Designing an antibody Fv against a YgiT-type zinc finger protein

The target is a YgiT-type zinc finger protein, or possibly one domain of it: MDKKELCPVCGEGYLHHEMEEIEVRINSVKHVINTKYSICDSCESEIATEDDARFNKAQVTALERKYRTQT

The starting Fv is: VH: QVQLVQSGAEVKKPGASVKVSCKASGYSSTYFRINWMRQAPGQGLEWMGWITSLFDLSKYADKFQGRVTFTLDTSISTAYMELSRLRSDDTAVYYCARILKFGDKERHYWGQGTLVTVSS VL: DVVMTQSPLSLPVTLGQPASISCRSSQSLIDSKGNTELHWYLQKPGQSPQLLIYKVSNRASGVPDRFSGSGSGTDFTLKISRVEAEDVGVYYCMQGLLSPLTFGQGTKLEIK

Predicted complex (target, then binder):
Amino acid sequence: MDKKELCPVCGEGYLHHEMEEIEVRINSVKHVINTKYSICDSCESEIATEDDARFNKAQVTALERKYRTQT
Amino acid sequence: QVQLVQSGAEVKKPGASVKVSCKASGYSSTYFRINWMRQAPGQGLEWMGWITSLFDLSKYADKFQGRVTFTLDTSISTAYMELSRLRSDDTAVYYCARILKFGDKERHYWGQGTLVTVSS
Amino acid sequence: DVVMTQSPLSLPVTLGQPASISCRSSQSLIDSKGNTELHWYLQKPGQSPQLLIYKVSNRASGVPDRFSGSGSGTDFTLKISRVEAEDVGVYYCMQGLLSPLTFGQGTKLEIK
């Protein structure tokens, strides 16, 4: 059972985690990565929580390291 | 309630540029995606592209690549579309739209539209 | 690009009678999660488009149950069981799977 996260915008609704594929360009190459974001069930604000942001950055960082090691 | 409020109608000459704003109200966001569409008079809908705050990404339909620029100011929840080197066939109503996916549900919010008229 | 073809393009209907609009895509609209990214909009005269049906058959919030969507693969249908005066406008199908996102040509529904 997931812990409920209170919305930091309205203080009344709860955040629901969502995942979406997005196309990015890294080192001139197109990639499809999974990204996370959160939506309040009351005010419908869209938020990247700290966990969402960390997950998203990890996706890009892994790809950037691949190209960086080629120099 | 989520609303998208666009800037007012514009009249431009060929060769000029136009910048349309789209302010989202009723929510705040650290993740923010806006689609842009247009509709020429008496014609159907045409997708121009989107912009997201995630990694500062924009995607432009090939037809508009090189002439359109999307920007975001997340501090005021506002998206912008700038179309340059205007031609008479750019006369259209321009729309911003937000697609909210929420579990099994979707809600699509469209701005009221901005008429851009390009005439000499 | 995915071509979306609607028929008919003009649809005169008598009040209280059913209406049906067809949409065909040039390729499958099924995403990696098994969702079919086919949506229907209504644009009433002088208004911006509004969502009627998302993912083939799901009614958007506030849409009356006389509207229904069906279909699979590349063939989709929007049905109105009893047309009312407020249903007048142009109906668009839209695919949300592949860039560029594309719309059907529109079906203008009128009361005859």
């Amino acid at each position: 059972m997931d812990k409920k996260e209170l919305c930091p915008v309205c203080g009344e609704g709860y955040l629901h985690h969502e995942m979406e594929e997005i196309e990015v360009r890294i080192n001139s190459v197109k990639h499809v990565i999974n990204t996370k974001y959160s939506i309040c069930d009351s005010c419908e604000s869209e938020i990247a929580t700290e966990d969402d942001a960390r997950f998203n950055k990890a996706q890009v960082t892994a790809l950037e390291r691949k190209y960086r090691t080629q120099t | 309630q989520v609303q998208l409020v666009q800037s007012g109608a514009e009249v431009k000459k060929p060769g000029a540029s136009v910048k349309v704003s789209c302010k989202a109200s009723g929510y705040s966001s650290t993740y923010f995606r806006i689609n842009w569409m247009r509709q020429a008079p008496g014609q159907g809908l045409e997708w121009m592209g989107w912009i997201t705050s995630l990694f500062d990404l924009s995607k432009y339909a090939d037809k508009f690549q090189g002439r359109v620029t999307f920007t975001l100011d997340t501090s005021i929840s506002t998206a912008y579309m700038e179309l340059s080197r205007l031609r008479s066939d750019d006369t259209a109503v321009y729309y911003c739209a937000r697609i909210l996916k929420f579990g099994d549900k979707e809600r699509h919010y469209w701005g009221q539209g901005t008429l851009v008229t390009v005439s000499s | 690009d995915v071509v979306m073809t609607q028929s008919p393009l003009s649809l005169p209907v008598t009040l209280g009678q059913p209406a049906s609009i067809s949409c065909r895509s040039s390729q499958s609209l099924i995403d990696s999660k098994g969702n079919t990214e086919l949506h229907w909009y209504l644009q009433k005269p002088g208004q911006s488009p509004q969502l009627l049906i998302y993912k083939v058959s799901n009614r958007a919030s506030g849409v009356p149950d006389r509207f229904s969507g069906s279909g699979s693969g590349t063939d989709f249908t929007l049905k109105i069981s009893r047309v009312e005066a407020e249903d007048v406008g142009v109906y668009y199908c839209m695919q949300g799977l592949l860039s560029p996102l594309t719309f059907g040509q529109g079906t203008k529904l009128e009361i005859k």

Every structure and outcome here is a computed prediction, with no experiment behind it. Residues are numbered sequentially along each chain, not by an antibody scheme.

The site is mostly strand, with a helix alongside. The target offers acidic side chains at Glu18, Glu20, Glu23, Glu44 and Glu46, accessible backbone from Glu44 to Ala48, and nonpolar surface at Ile22, Val24, Ile39 and Val60. The heavy-chain loops make nearly all the starting contacts. Each design is built on the running best, initially the starting Fv, and compared with it.

Once heavy-chain R33L is made, the binder is predicted to grip the target more loosely than the running best does. Arg33, in CDR-H1, forms a salt bridge with target Glu20, which leucine cannot do. Losing that charge is the likely cause, though the new complex is too uncertain for its contacts to be read.

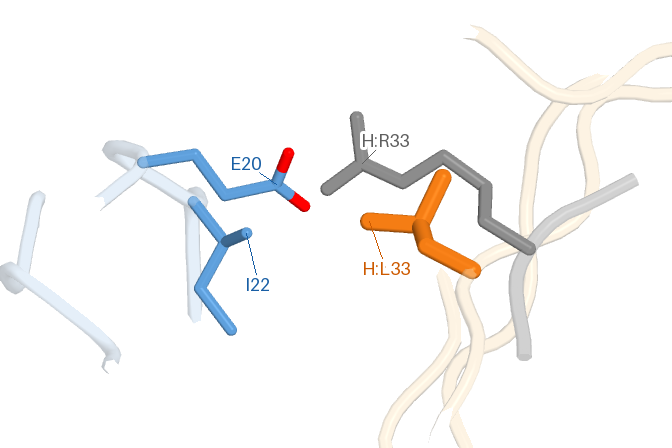
Heavy-chain R33L, with the old side chain in gray, the new one in orange, and target Glu20 and Ile22 in blue. These views use one predicted model apiece and draw its polar contacts as dashes; the text follows the consensus of the predictions, so the two can differ.

The heavy-chain G26P variant probably binds about equally well. This CDR-H1 glycine only grazes target Cys43, and proline grazes Cys43 and Ser45. Elsewhere, heavy-chain Val2 meets target Glu44 while CDR-H2 gives up some nonpolar contact. Glycine stays.

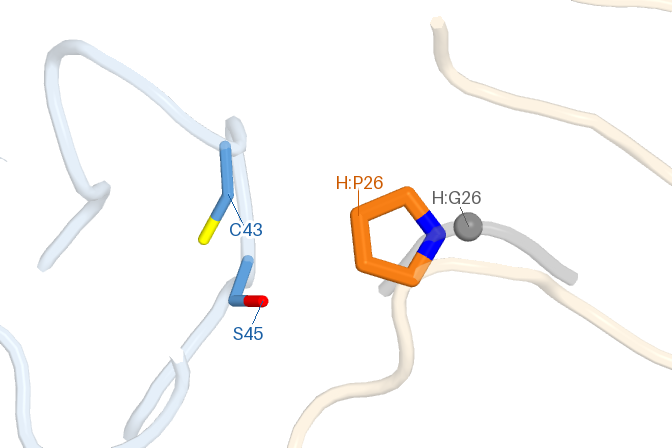
Heavy-chain G26P beside target Cys43 and Ser45.

Introducing heavy-chain S28N leaves the predicted affinity essentially unchanged. This CDR-H1 position loses its contact with target Val9 but still hydrogen-bonds to target Ser45 through its backbone, which asparagine can do as readily as serine. Serine is retained.

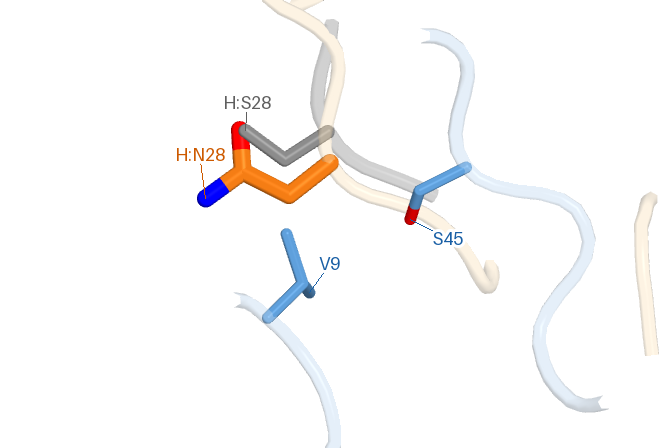
Heavy-chain S28N with target Val9 and Ser45.

Taken alone, heavy-chain Y109D is expected to bind about as tightly as the running best. The CDR-H3 tyrosine hydrogen-bonds to target Glu44, whereas the shorter aspartate finds no lasting partner. That bond seems to contribute little, but there is no gain to carry forward.

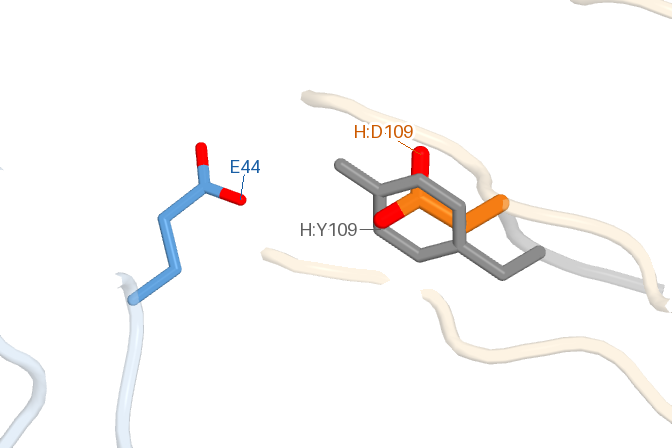
Heavy-chain Y109D with target Glu44.

For heavy-chain F102I, the computed affinity improves on the running best. Phe102 in CDR-H3 lies against target His16, Ile39 and Asp41, and isoleucine keeps these while adding Glu44. Heavy-chain Tyr109 also settles against that glutamate, although heavy-chain Ser28 leaves target Val9. A compact, branched side chain may fit this strand surface better than a flat ring. This design becomes the running best.

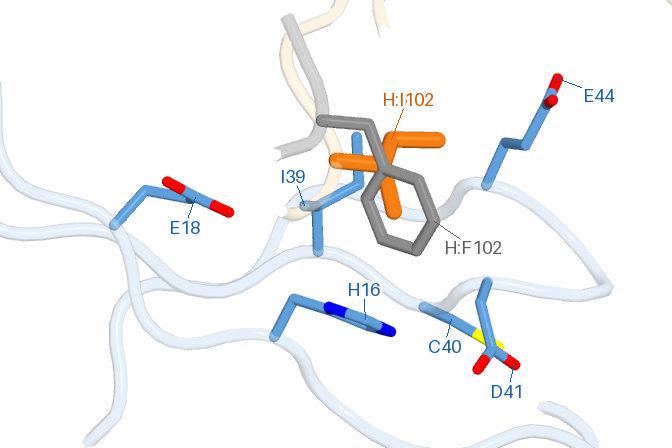
Heavy-chain F102I among target His16, Ile39, Asp41 and Glu44.

With heavy-chain S28N on this new background, the prediction is no real difference. The backbone bond to target Ser45 again survives. Heavy-chain Phe55 picks up target Thr35, and heavy-chain Tyr31 loses its hydrogen bond to target Glu20. The substitution is set aside.

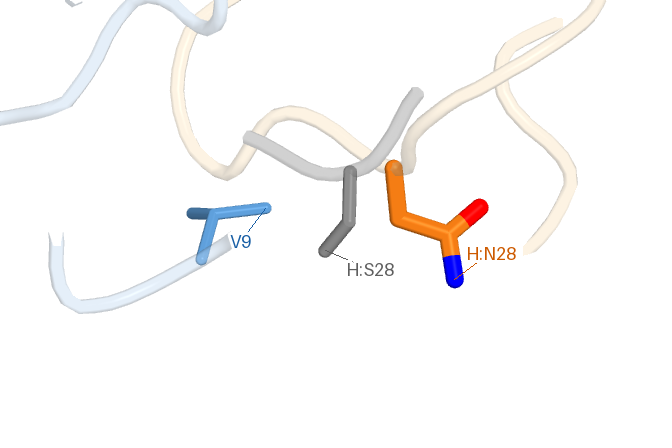
Heavy-chain S28N near target Val9.

With heavy-chain S28L in place, the modelled grip is about as tight as before. The bond to target Ser45 disappears and leucine only brushes target Glu46, so even that backbone interaction looks dispensable here. Ser28 remains.

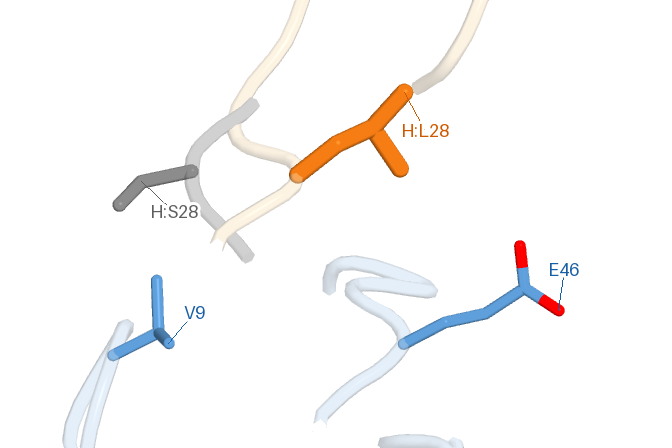
Heavy-chain S28L with target Val9 and Glu46.

The heavy-chain S29Y variant is predicted to bind about equally well. Ser29 in CDR-H1 rests against target Glu46 and hydrogen-bonds to its backbone, while tyrosine makes only glancing contact. The serine's bond appears expendable, and the ring finds nothing useful to do, so it is not kept.

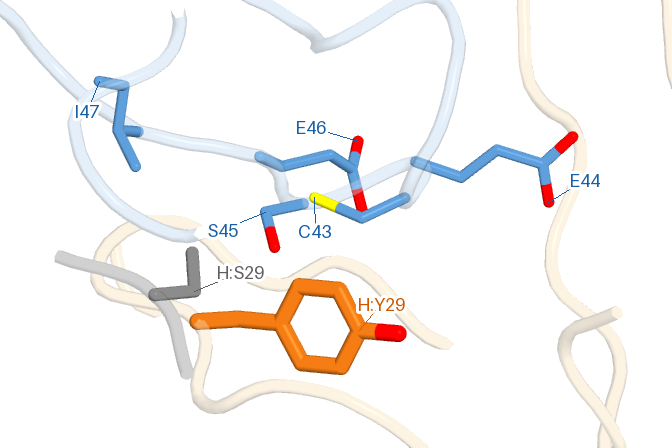
Heavy-chain S29Y along target Cys43 to Ile47.

Introducing light-chain K33G makes little difference to the computed affinity. This CDR-L1 lysine skims target Met19, and glycine has no persistent contact, as one might expect at the rim of an interface. Heavy-chain Thr30 also loses its bond to the backbone of target Ala48. The running best stands.

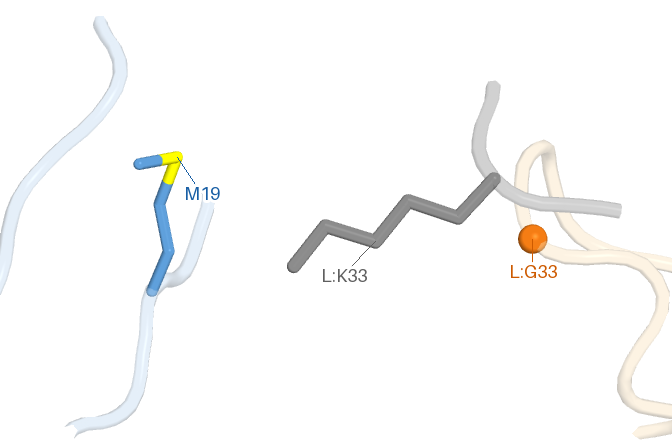
Light-chain K33G near target Met19.

On its own, heavy-chain R33K is expected to bind more tightly than the running best. Lysine preserves the salt bridge to target Glu20, and the contacts around it shift. Heavy-chain Ser28 regains target Val9 and forms a backbone-to-backbone bond with target Glu46, while heavy-chain Ser29 and Tyr31 lose bonds to the Glu46 backbone and Glu20, respectively. Together with the leucine result, this suggests that the positive charge matters and that the slimmer lysine lets the loop sit better. R33K is carried forward with F102I.

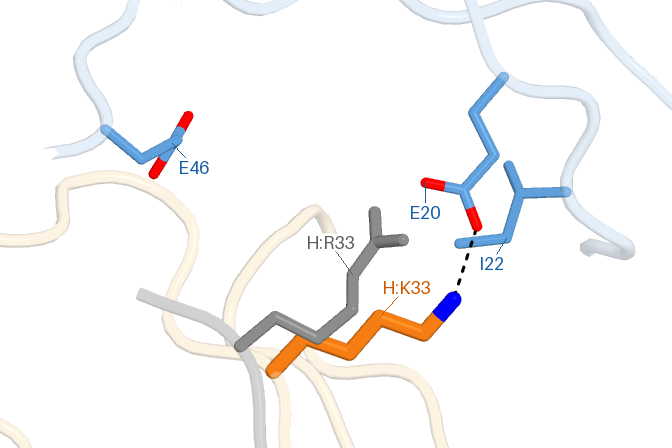
Heavy-chain R33K with target Glu20, Ile22 and Glu46.

For light-chain L101A, predicted affinity shows no real departure from the running best. Neither residue at this CDR-L3 position holds a contact with the target. Light-chain Lys33 loses a bond to the backbone of target Met19, with no evident net cost. Leucine stays.

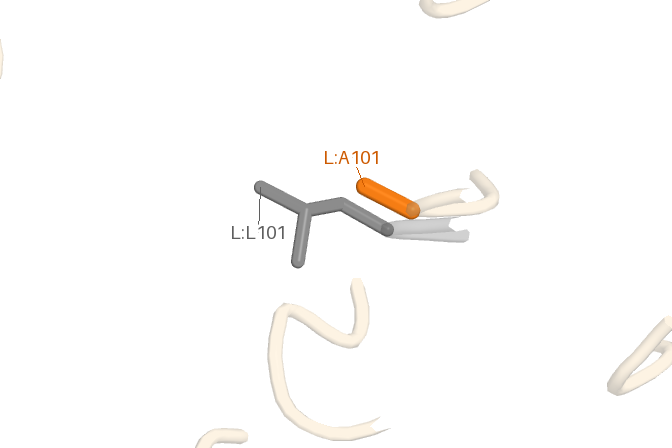
Light-chain L101A, with no target residue close enough to be drawn.

The computed verdict on heavy-chain T52L is a tie. In CDR-H2, leucine turns a faint touch on target Ile22 into proper packing, and heavy-chain Tyr31 gains hydrogen bonds to target Glu20 and Thr35. However, heavy-chain Ser28 and Ser29 lose bonds to target Glu46, so the changes may cancel. Threonine is retained.

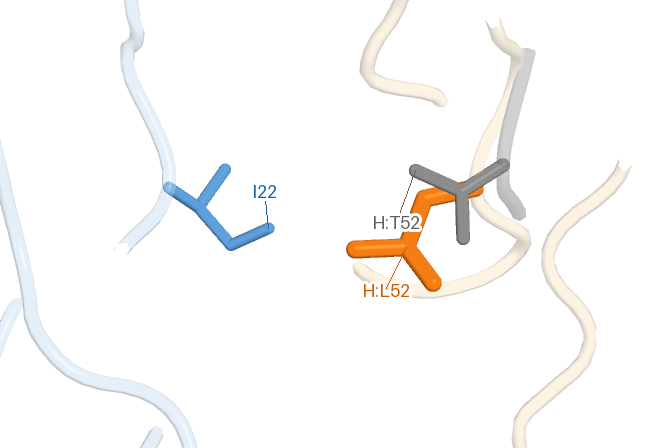
Heavy-chain T52L beside target Ile22.

Once heavy-chain S28K is made, the predicted grip loosens. Lysine keeps the backbone bond to target Ser45 but loses both the Val9 contact and the backbone pairing with Glu46. Asparagine and leucine are tolerated in the earlier designs, where that pairing is absent, so the cost may come from disturbing the arrangement that accompanies R33K, or from lysine itself. The substitution is dropped.

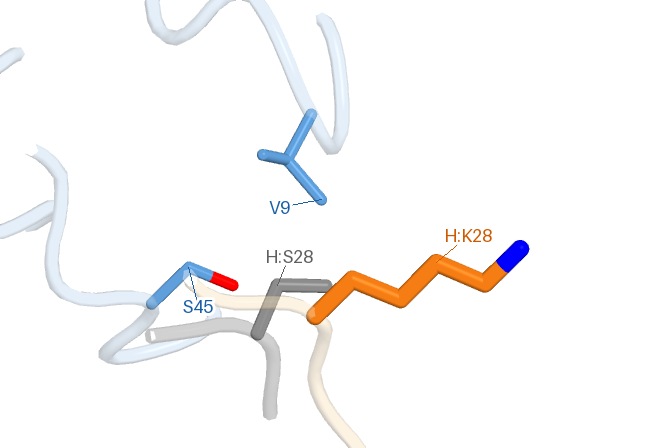
Heavy-chain S28K with target Val9 and Ser45.

The heavy-chain T30I variant is modelled as binding worse. Isoleucine preserves this CDR-H1 residue's backbone pairing with target Glu46 and its contacts with Ile47 and Ala48, but has no hydroxyl for the Ala48 backbone. Heavy-chain Ser28 also slips off target Val9. The hydroxyl may matter, though the same bond vanishes harmlessly with light-chain K33G, so added bulk could share the blame. Thr30 stays.

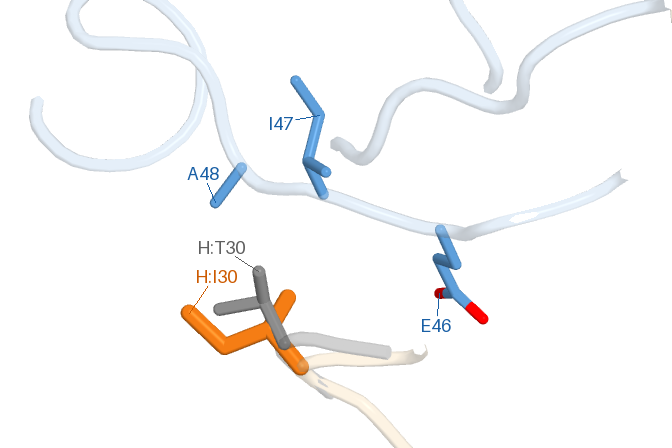
Heavy-chain T30I against target Glu46, Ile47 and Ala48.

Introducing heavy-chain L57T raises the predicted affinity. The CDR-H2 leucine lies across target Ile22 and Val24; threonine keeps Val24 and hydrogen-bonds to the backbone of target Glu23. Heavy-chain Leu54 now reaches target Ile22 and heavy-chain Phe55 reaches target Ile33, although some contacts outside this loop lapse. A small polar residue plausibly satisfies the strand's backbone while making room for its nonpolar neighbours. L57T joins the running best.

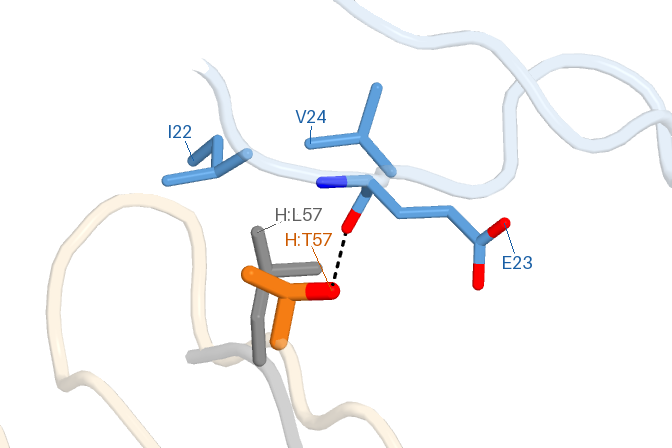
Heavy-chain L57T along target Ile22, Glu23 and Val24.

Taken alone, heavy-chain F55Y is expected to bind far less tightly than the running best. Phe55 in CDR-H2 sits between the target's strand residues Val24 and Ile33 and its helix residues Asn56 and Val60. Tyrosine trades packing against Asn56 for a hydrogen bond to its backbone, and heavy-chain Thr57 loses target Val24. Burying a hydroxyl in this largely nonpolar space presumably costs much more than the bond repays. Phenylalanine stays.

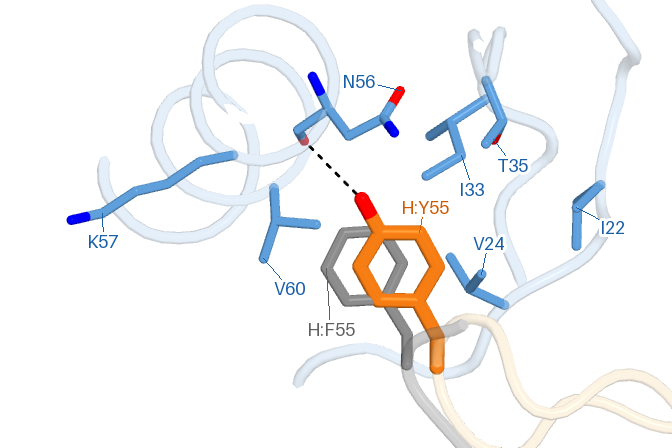
Heavy-chain F55Y among target Val24, Ile33, Asn56 and Val60.

For heavy-chain G103K, computed affinity declines steeply. The CDR-H3 backbone still bonds to target Glu18, lysine adds contact with target His16, and heavy-chain Arg98 gains a salt bridge to target Glu46. Against that, heavy-chain Thr30 and Tyr31 lose backbone bonds to Glu46, and heavy-chain Ile102 leaves target Glu44. The contacts alone hardly explain so large a fall; the loop may need glycine's small size or backbone freedom. Gly103 is kept.

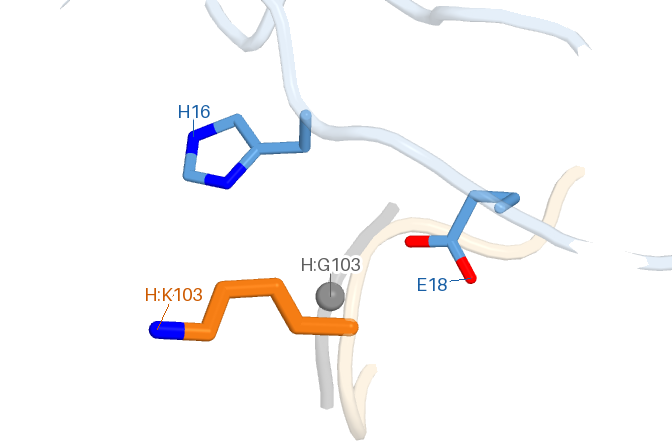
Heavy-chain G103K with target His16 and Glu18.

For heavy-chain F55L, the prediction is weaker binding. Leucine touches target Val24 and Val60 but no longer Ile33 or Asn56, and the CDR-H1 bonds to target Glu46 reshuffle. With tyrosine also disfavored, the space seems to want a full ring without a polar tip. The running best is unchanged.

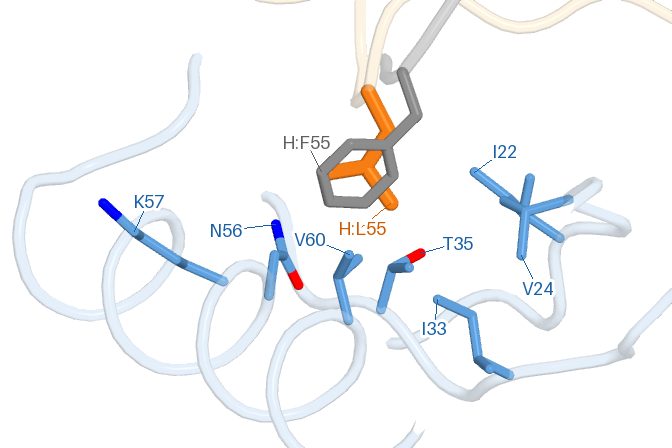
Heavy-chain F55L among target Val24, Ile33, Asn56 and Val60.

The best design overall carries heavy-chain R33K+L57T+F102I. Its interface is modelled with confidence, and it is predicted to bind far better than the starting Fv.

Its sequence is: VH: QVQLVQSGAEVKKPGASVKVSCKASGYSSTYFKINWMRQAPGQGLEWMGWITSLFDTSKYADKFQGRVTFTLDTSISTAYMELSRLRSDDTAVYYCARILKIGDKERHYWGQGTLVTVSS VL: DVVMTQSPLSLPVTLGQPASISCRSSQSLIDSKGNTELHWYLQKPGQSPQLLIYKVSNRASGVPDRFSGSGSGTDFTLKISRVEAEDVGVYYCMQGLLSPLTFGQGTKLEIK

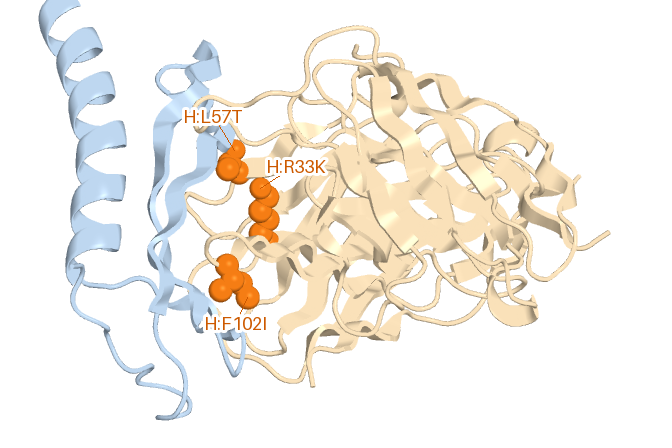
The whole final complex, with the target in pale blue, the binder in pale orange and the side chains that differ from the start as orange spheres.

Against this target, the predictions favor a heavy-chain interface refined by modestly smaller side chains. Heavy-chain position 33 wants a positive charge facing target Glu20, with lysine ahead of arginine. Heavy-chain 55 wants phenylalanine between the target's strands and helix, 57 does better with a threonine that reaches the backbone of target Glu23, and 102 prefers isoleucine to phenylalanine over target His16 and Ile39. Small residues suit the places where the binder's backbone meets the target: heavy-chain Ser28 and Thr30 along target Ser45 to Ala48, and heavy-chain Gly103 at target Glu18.

The substitutions tried at heavy-chain 26, 29, 52 and 109, and in the light chain, make little predicted difference. What the predictions disfavor in the heavy chain is removing the charge at 33, shrinking or hydroxylating the side chain at 55, isoleucine at 30, and lysine at 28 or 103, however inviting the target's acidic surface makes an extra positive charge look.